The target is a four helix bundle protein from a Saprospiraceae bacterium, and the binder is a nanobody, numbered here simply from one end of the chain to the other.

Target sequence: MRNFRDLDIWKESINLVSTVYALIQDFPADEKYCLSQQIRRSAISIPSNIAEGCRGSDKELIQFLNISIGSSFELETQLILAGNLNFIQPSDCENTINMVHVIQRKMNAFRSSIKNK

Starting binder sequence: QVQLVESGGGLVQAGGSLRLSCAASGSIPDGDIMGWYRQAPGKQRELVATIQEGVGATYADSVKGRFTISRDNAKNTVYLQMNSLKPEDTAVYYCRHIRIGRDGDASYWGQGTQVTVSS

Co-folded model of the target and the binder:
């Protein structure tokens, strides 16, 4: 059993959630139950599934990492939509998507290291 | 409800440094997010940096490596150390407290402090 609090992917995804929560504060009021809610759910799912995978075997960890990676694609898509709809500033959108990309690369690398054991 | 007062702005030459302070009227819970935003003339407000106790800090790409956000819980104060300032950093800087709650989030803004970077 790994301590998920020691994983860079977990720490960085927790930081990502903080940034996402700051961004959605300024969404139009009628979007608080639509896109902003979906963005929150996708962002939270990333570190949640990393932590869940750390309870089990390497096989289970790979399964939960796949879920986290999937949630990161959902989040990236939703951020692109928010940018296209002018709900967030282009620079804020670009900065946050870059954070998502860094986390995606690290999750992929971590998953590969487990598969090669 | 927390009141926020920014200070430390002013006029500075390009390449110079400034330290902004944001004093909160009460304690800032560890789970809450503190942020610095800026608004240049004719532009919309943009996120510069965030900090959450026990989690860490994030930065906009345009300020990464030059700006540092920090928090002093004993003084209920958040700082933004701004180094290697550029004319593009000219803006009103706002402190924001984002309260994270089970029944929804709320946020509070300071009044802002002007930073002007001359070339």
């Amino acid at each position: 059993m790994r301590n998920f609090r020691d994983l860079d992917i977990w720490k960085e995804s927790i930081n990502l959630v903080s940034t996402v929560y700051a961004l959605i504060q300024d969404f139009p009021a009628d979007e608080k139950y639509c896109l902003s809610q979906q963005i929150r759910r996708s962002a939270i799912s990333i570190p949640s599934n990393i932590a869940e995978g750390c309870r089990g075997s390497d096989k289970e960890l790979i399964q939960f990492l796949n879920i986290s990676i999937g949630s990161s694609f959902e989040l990236e898509t939703q951020l692109i939509l928010a940018g296209n709809l002018n709900f967030i500033q282009p620079s804020d959108c670009e900065n946050t998507i870059n954070m998502v990309h860094v986390i995606q690369r690290k999750m992929n690398a971590f998953r590969s290291s487990i598969k090669n054991k | 409800q927390v009141q926020l007062v920014e200070s430390g702005g002013g006029l500075v030459q390009a390449g110079g440094s400034l330290r902004l302070s944001c004093a909160a009227s009460g304690s800032i819970p560890d789970g809450d997010i503190m942020g610095w935003y800026r608004q240049a003339p004719g532009k919309q407000r943009e996120l510069v940096a965030t900090i959450q106790e026990g989690v860490g800090a994030t930065y906009a790409d345009s300020v990464k490596g030059r700006f540092t956000i920090s928090r002093d819980n004993a003084k209920n104060t958040v700082y933004l150390q701004m180094n290697s300032l550029k004319p593009e950093d000219t803006a009103v800087y706002y402190c924001r407290h984002i309260r994270i709650g089970r029944d929804g989030d709320a946020s509070y803004w300071g009044q802002g402090t002007q930073v002007t970077v001359s070339s």

Every structure and every effect on binding in this talk was computed by a prediction model, so please take them as reasonable guesses, not as measurements.

The first mutant carried a single mutation in the binder's CDR3 loop, Ile100Arg. It brought a large predicted loss, and the starting design remained the reference. In that reference, Ile100 packed against Tyr21, on one of the target's helices. With arginine there, the model no longer settled on a dependable placement for the binder, so there were no new contacts to read. A likely reason is charge: arginine is long and positive, and it replaced a greasy side chain that had been resting on an aromatic ring.

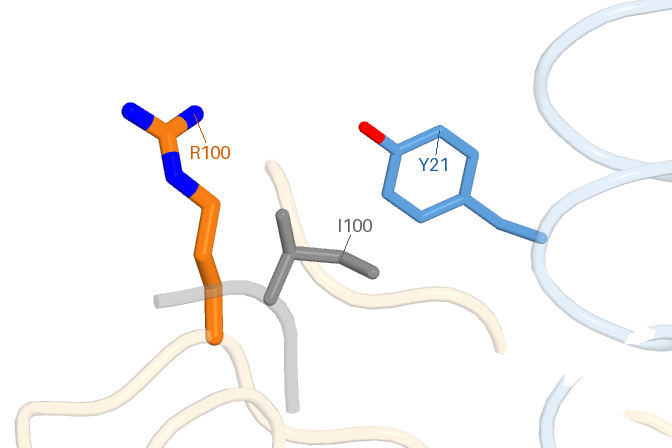
Close-up of Ile100Arg, with the old side chain in gray, the new one in orange and the target's Tyr21 in blue; the mutant is laid onto the earlier design's pose. In every panel, a dashed line is a polar contact in that particular model; some don't hold up in repeat predictions, and the text doesn't count them.

The second mutant moved to CDR2 and changed Val55Ala. This one was a predicted gain, and it became the new reference. Val55 had packed on two helix residues of the target, Ile14 and Asn15. The smaller Ala55 made only light contact with those two and with Ser18 beside them. So the design was expected to bind better while touching less at this position, and the contacts don't explain why. Alanine is smaller than valine, and perhaps the loop sat more comfortably with less bulk, but that is only a guess.

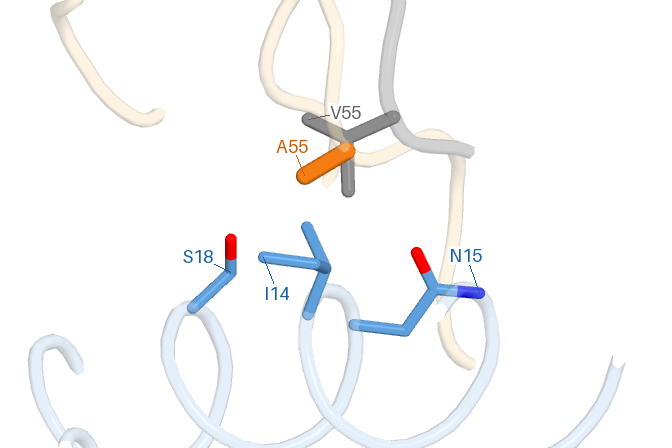
Close-up of Val55Ala beside the target's Ile14, Asn15 and Ser18.

Next came a double mutant in the same loop, Thr50Leu/Ala55Tyr. It was expected to hurt binding, though not drastically, and the reference kept its alanine and threonine. Locally, the new contacts looked richer. Leu50 packed on the target's Thr19 and Ala22, which Thr50 had only grazed. Tyr55 packed on Ile14, and its backbone made a hydrogen bond to Asn15. The cost showed up elsewhere: in CDR3, the binder's Asp105 lost its packing on Gln25 and its salt bridge with the target's Arg40. Losing that pairing of opposite charges may account for part of the result, but the two mutations came together and can't be judged separately.

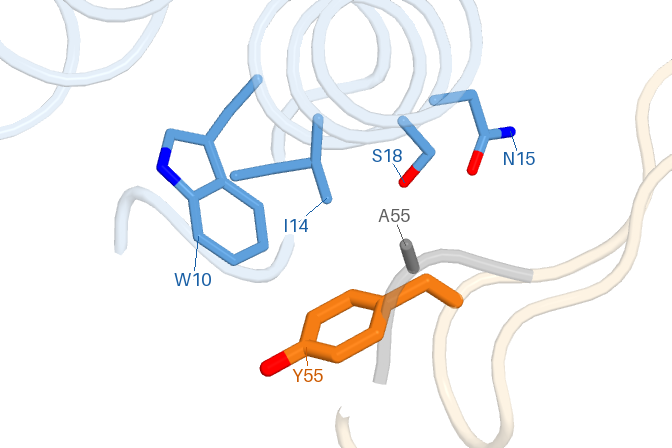
Close-up of Ala55Tyr with the target's Trp10, Ile14, Asn15 and Ser18.

The following mutant was Ile33Pro/Gly56Thr, one mutation in CDR1 and one in CDR2. The predicted loss was large, so neither was kept. In the reference, Ile33 packed on the target's Ser18, and Gly56 lay lightly against Asn15. In the mutant the whole binder was placed differently: Pro33 now brushed Ser112, a different part of the target, and Thr56 had no lasting contact. Proline restricts the backbone, which could have disturbed CDR1, but the pair doesn't tell us which mutation was responsible.

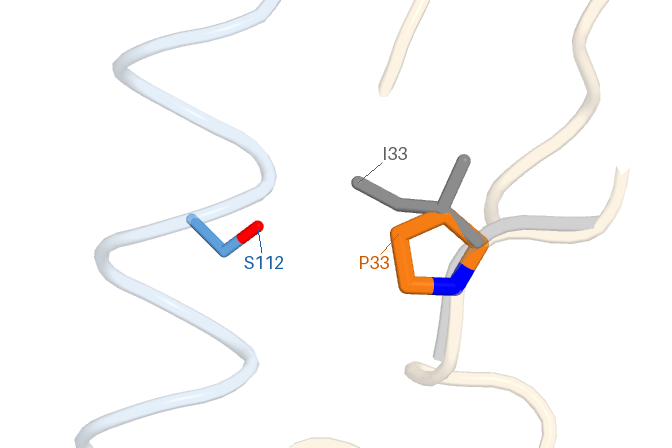
Close-up of Ile33Pro near the target's Ser112, with the old binder laid onto the new pose.

Then a triple mutant, Gly54Lys/Ile98Val/Asp105Pro. Again there was a large predicted loss, and the reference stood. Of the three positions, Asp105 had been doing the most: it hydrogen-bonded to and packed on the target's Gln25, and it formed the salt bridge with Arg40. Ile98, also in CDR3, packed on Ala22 and Gln25, while Gly54 in CDR2 only just reached Ile14. No trustworthy pose came out for the mutant. Proline can't replace aspartate's negative charge, so the loss of the Arg40 pairing is a reasonable suspect, though not a proven one.

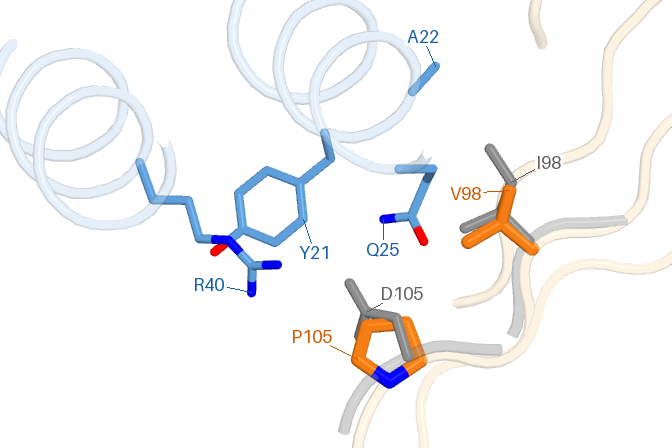
Close-up of Asp105Pro and Ile98Val around the target's Tyr21, Ala22, Gln25 and Arg40, with the mutant laid onto the earlier design's pose.

Another triple followed: Ile33Ser/Ala55Val/Thr58Ser. It was expected to hurt binding badly, and the reference was unchanged. Ile33 had packed on the target's Ser18. Thr58, in CDR2, had packed on Asn15 and Met99 and hydrogen-bonded to Thr19. In the mutant, none of these residues could be placed with confidence. Notice that Ala55Val simply restored the starting residue, whose removal had earlier given a plain gain. The loss here was larger than that, so the serines, both smaller than what they replaced, probably contributed.

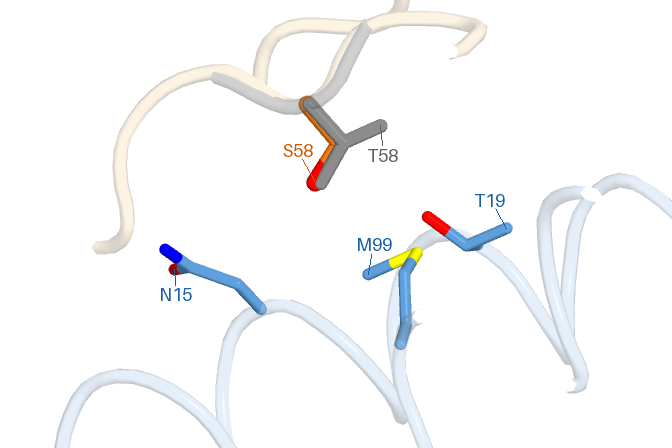
Close-up of Thr58Ser with the target's Asn15, Thr19 and Met99, the mutant laid onto the earlier design's pose.

The next mutant touched three loops at once: Ile33Met/Gln52Tyr/Arg96His. The result was a large predicted loss, and nothing was carried forward. Before the change, Ile33 packed on the target's Ser18, Gln52 hydrogen-bonded to that same serine, and Arg96 in CDR3 held a salt bridge with Asp26. Afterward the model gave no reliable arrangement. Histidine is shorter than arginine and often uncharged, so a weakened pairing with Asp26 is one plausible cause. Methionine is as greasy as isoleucine, so this mutant says little about polarity at position 33.

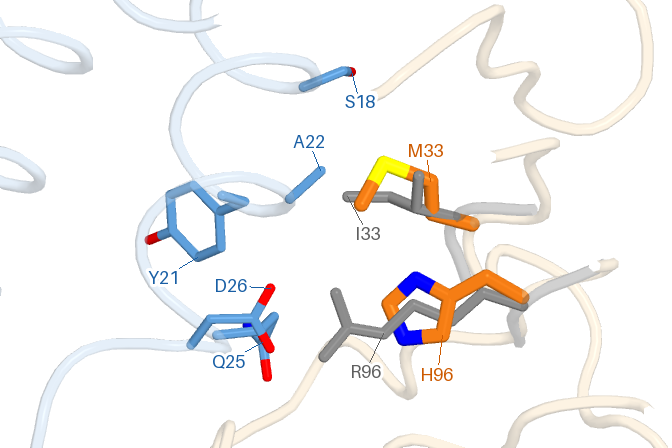
Close-up of Ile33Met and Arg96His near the target's Ser18, Tyr21, Ala22, Gln25 and Asp26, with the mutant laid onto the earlier design's pose.

Now a single mutation, back at a position we have seen: Ile100Glu. It too gave a large predicted loss, and Ile100 stayed. In this reference, Ile100 was only in light contact with the target's Tyr21, yet replacing it still left the model without a pose it could stand behind. Set this beside Ile100Arg. One mutation brought a positive charge, the other a negative one, and both did severe predicted damage alone. That suggests the spot near Tyr21 disfavors charge of either sign.

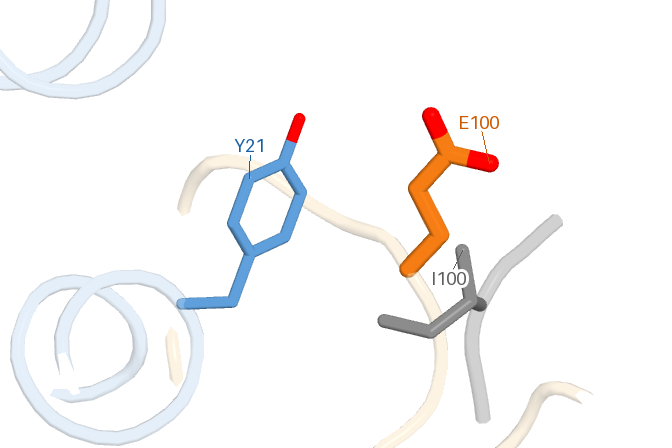
Close-up of Ile100Glu at the target's Tyr21, with the mutant laid onto the earlier design's pose.

The next mutant put three mutations into CDR2: Gln52Lys/Gly56Ser/Thr58Asp. The predicted loss was large, and the reference kept its own loop. There, Gln52 hydrogen-bonded to the target's Ser18, Gly56 lay close to Asn15, and Thr58 combined packing on Asn15 and Met99 with a hydrogen bond to Thr19. The mutant had no pose worth interpreting. Two of the new side chains carry charge where neutral ones had been, and that may be the problem, but the three changes can't be separated.

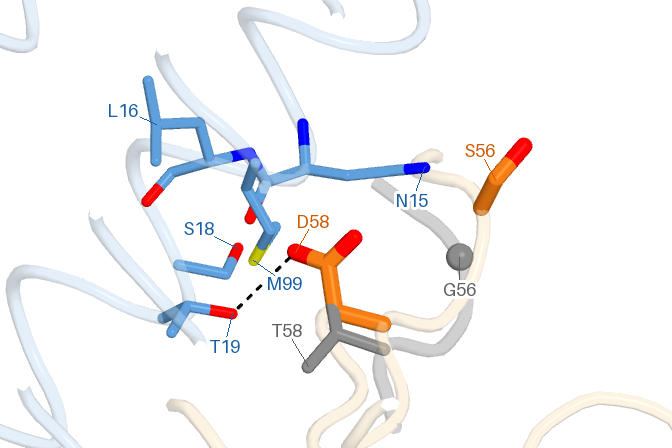
Close-up of Thr58Asp and Gly56Ser with the target's Asn15, Leu16, Ser18, Thr19 and Met99.

CDR2 changed again in the double mutant Gln52Met/Ala57Gly. This was a predicted gain, and the pair went into the new reference. Gln52 gave up its hydrogen bond to the target's Ser18, and Met52 lay only lightly against Ile14 and Ser18. Gly57 stayed near Asn15, much as Ala57 had. Around them, Thr50 picked up a hydrogen bond to Ser18, and Ile33 now packed on Tyr21. In the framework, Gln44 lost its contacts with the loop residue Gln89, while the backbone of Arg45 hydrogen-bonded to it instead. Perhaps a greasy methionine suited the area near Ile14, but the credit belongs to the pair.

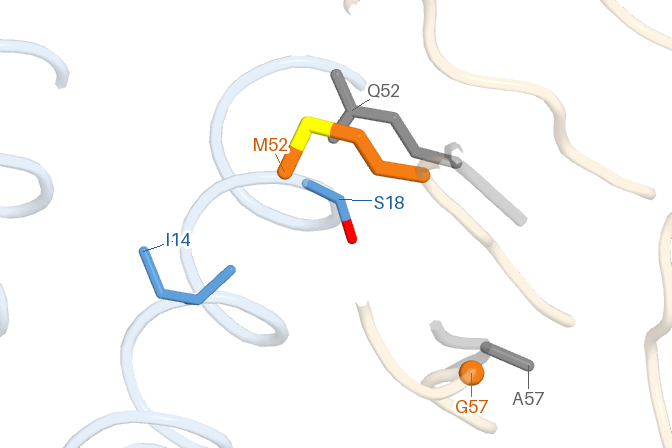
Close-up of Gln52Met and Ala57Gly with the target's Ile14 and Ser18.

On that new reference came Met52Arg/Thr58Leu/Ala106Glu. It was expected to hurt binding severely, and the reference held. Met52 had been touching Ile14 and Ser18 lightly, Thr58 had kept its packing and its hydrogen bond to the target's Thr19, and Ala106 had made no steady contact at all. The mutant's pose was too uncertain to read. Leucine can't form the side-chain hydrogen bond that threonine made, which may have mattered, but two new charges arrived at the same time.

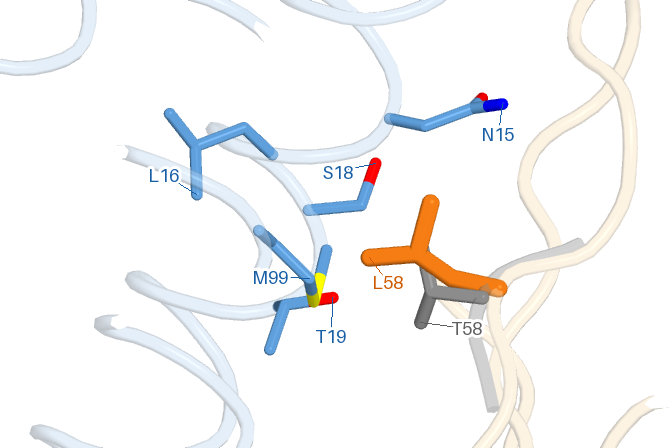
Close-up of Thr58Leu with the target's Asn15, Leu16, Ser18, Thr19 and Met99.

The next triple was Gly56Glu/Tyr59His/Asp105Asn. Once more the predicted loss was large, and all three original residues stayed. In the reference, the backbone of Gly56 hydrogen-bonded to the target's Asn15, Tyr59 just met Met99, and Asp105 contacted Gln25 and paired with Arg40. The model could not place the mutant with any certainty. Asparagine is nearly the same size as aspartate but has no charge, so it couldn't keep the salt bridge with Arg40. That fits the loss, without ruling out the other two mutations.

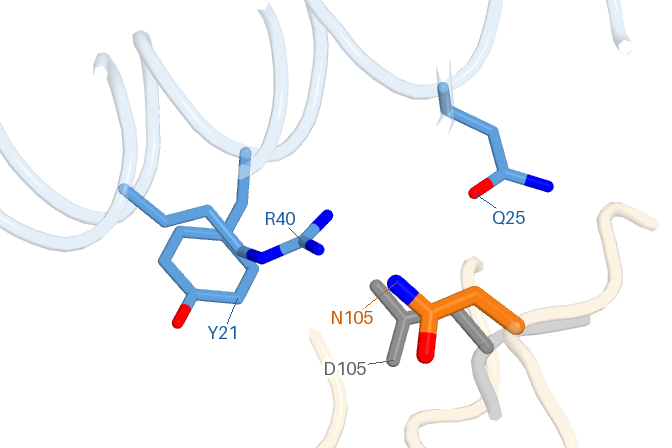
Close-up of Asp105Asn with the target's Tyr21, Gln25 and Arg40.

Then came Pro29Leu/Ala55Phe/Gly56Thr, with one mutation in CDR1 and two in CDR2. It was a predicted gain, and all three were carried forward. Leu29, like Pro29, made no steady contact with the target. Phe55 was the visible change: where Ala55 had only skimmed Ile14 and Asn15, the phenylalanine packed on Trp10, Lys11 and Ile14. Thr56 hydrogen-bonded to Asn15, as did the backbone of Gly57, and Met52 now packed on Ser18. A large, greasy aromatic ring plausibly suited the surface around Trp10 and Ile14, though this mutant alone can't give Phe55 the credit.

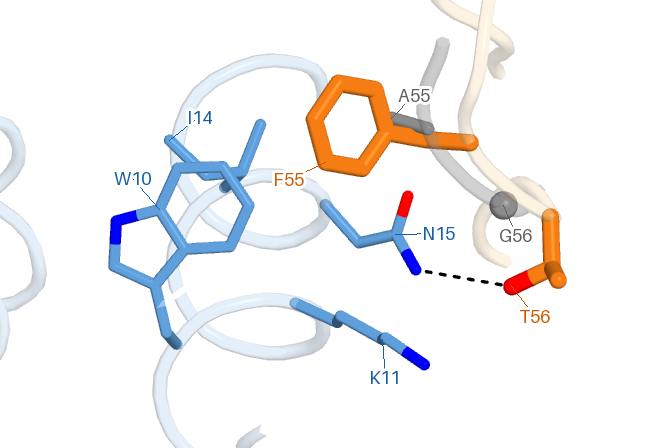
Close-up of Ala55Phe and Gly56Thr with the target's Trp10, Lys11, Ile14 and Asn15.

Against this newer reference, the single mutation Thr58Asn was a predicted loss, and Thr58 remained. On contacts alone, you might have expected the opposite. Asn58 kept the packing on the target's Asn15 and Met99 and the hydrogen bond to Thr19, and its side chain added another to the backbone of Asn15. Elsewhere, Thr50 packed on Thr19, and Arg96 gained a hydrogen bond to the backbone of Ala22. The contacts don't account for the loss. It is a useful reminder that a longer list of contacts doesn't guarantee a better prediction.

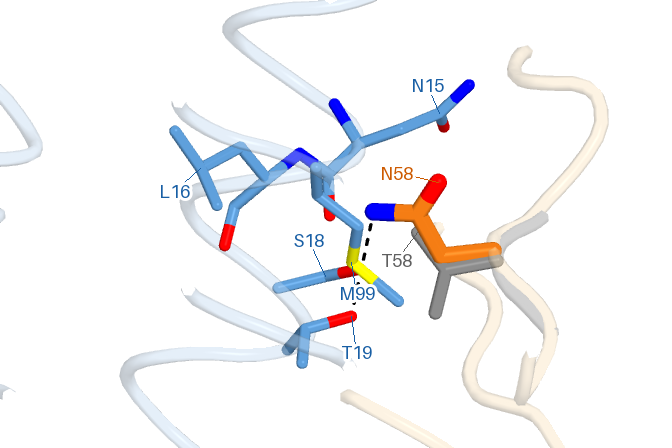
Close-up of Thr58Asn with the target's Asn15, Leu16, Ser18, Thr19 and Met99.

Another single mutation, Phe55Ile, tested the phenylalanine by itself. It was expected to hurt, so Phe55 stayed in the reference. Ile55 still packed on the target's Ile14, and on Asn15, but the contacts with Trp10 and Lys11 were gone. Met52 also lost its packing on Ser18, and the backbone of Gly57 lost its hydrogen bond to Asn15. Isoleucine is greasy too, but smaller and without a ring, so size and aromaticity both seem to count here.

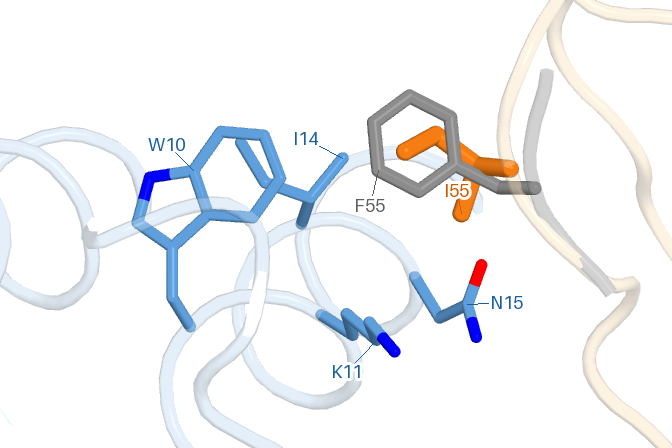
Close-up of Phe55Ile with the target's Trp10, Lys11, Ile14 and Asn15.

Position 55 changed once more in Phe55His/Arg96Ser. The predicted loss was large, and the reference was kept. Phe55 had been packing on Trp10, Lys11 and Ile14, while Arg96 packed on the target's Gln25 and formed the salt bridge with Asp26. The mutant gave no settled pose. Histidine has a ring, but a smaller and more polar one, and serine has no charge to offer Asp26. Either change could have done the harm.

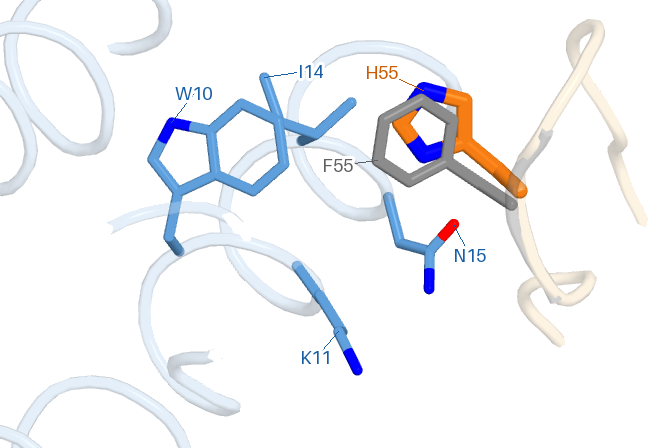
Close-up of Phe55His with the target's Trp10, Lys11, Ile14 and Asn15, the mutant laid onto the earlier design's pose.

Finally, Ile33Gln was made alone in CDR1. It brought a large predicted loss, and the reference was left as it stood. Ile33 had packed on the target's Ser18 and Tyr21; with Gln33, the model lost confidence in the placement altogether. Glutamine is polar where isoleucine is greasy, and that is the simplest explanation. Here, at least, no second mutation clouds the picture.

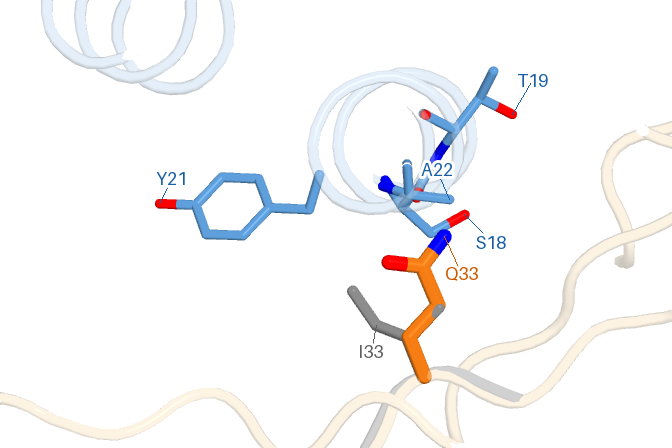
Close-up of Ile33Gln with the target's Ser18, Thr19, Tyr21 and Ala22, the mutant laid onto the earlier design's pose.

So the best design overall was the reference that came out of Pro29Leu/Ala55Phe/Gly56Thr, which also carried Gln52Met and Ala57Gly. Its predicted improvement over the starting design was large, and the model was confident in its interface.

Final binder sequence: QVQLVESGGGLVQAGGSLRLSCAASGSILDGDIMGWYRQAPGKQRELVATIMEGFTGTYADSVKGRFTISRDNAKNTVYLQMNSLKPEDTAVYYCRHIRIGRDGDASYWGQGTQVTVSS

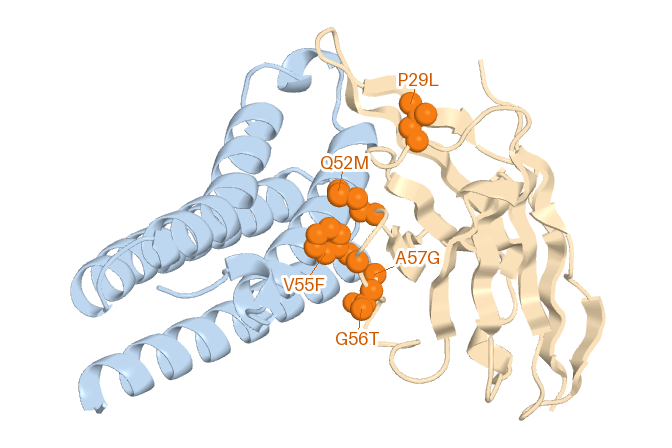
The whole final complex, with the target in pale blue, the binder in pale orange and the side chains that differ from the start as orange spheres.

What did this target seem to want from a binder? The predictions favored a greasy center with charged partners around it. At positions 33 and 100, near the target's Ser18 and Tyr21, they favored isoleucine. Glutamine at 33, and either charge at 100, was enough by itself for a large predicted loss. Proline, serine and methionine at 33 also appeared in poor mutants, but always with company.

At position 55, they favored a big, greasy aromatic side chain over Trp10, Lys11 and Ile14. Phenylalanine was preferred to isoleucine in a direct comparison. Tyrosine and histidine did worse, though each came with another mutation, and alanine had beaten valine before the surrounding loop changed. Close by, methionine at 52, threonine at 56 and glycine at 57 were part of predicted gains, but their separate shares are unknown.

Threonine at 58, next to Asn15, Thr19 and Met99, looked hard to replace. Asparagine lost on its own, and serine, aspartate and leucine all sat in mutants that fared badly.

In CDR3, the predictions favored keeping a positive arginine at 96 to face Asp26 and a negative aspartate at 105 to face Arg40. Every mutant that changed either one was expected to be much worse, although none changed it alone. Ile98, on Ala22 and Gln25, was also best left in place on this evidence, with the same doubt. The framework contacts to Gln89, Ser91, Asp92, Asn95 and Asn98 were never mutated directly, so all we can say is that the final design relied on them.

The things to avoid, then, are charge beside Tyr21, a polar side chain in place of Ile33, and trading away the partners of Asp26 and Arg40. And a new contact is best treated as a hint: Thr58Asn added hydrogen bonds and was still predicted to bind less well.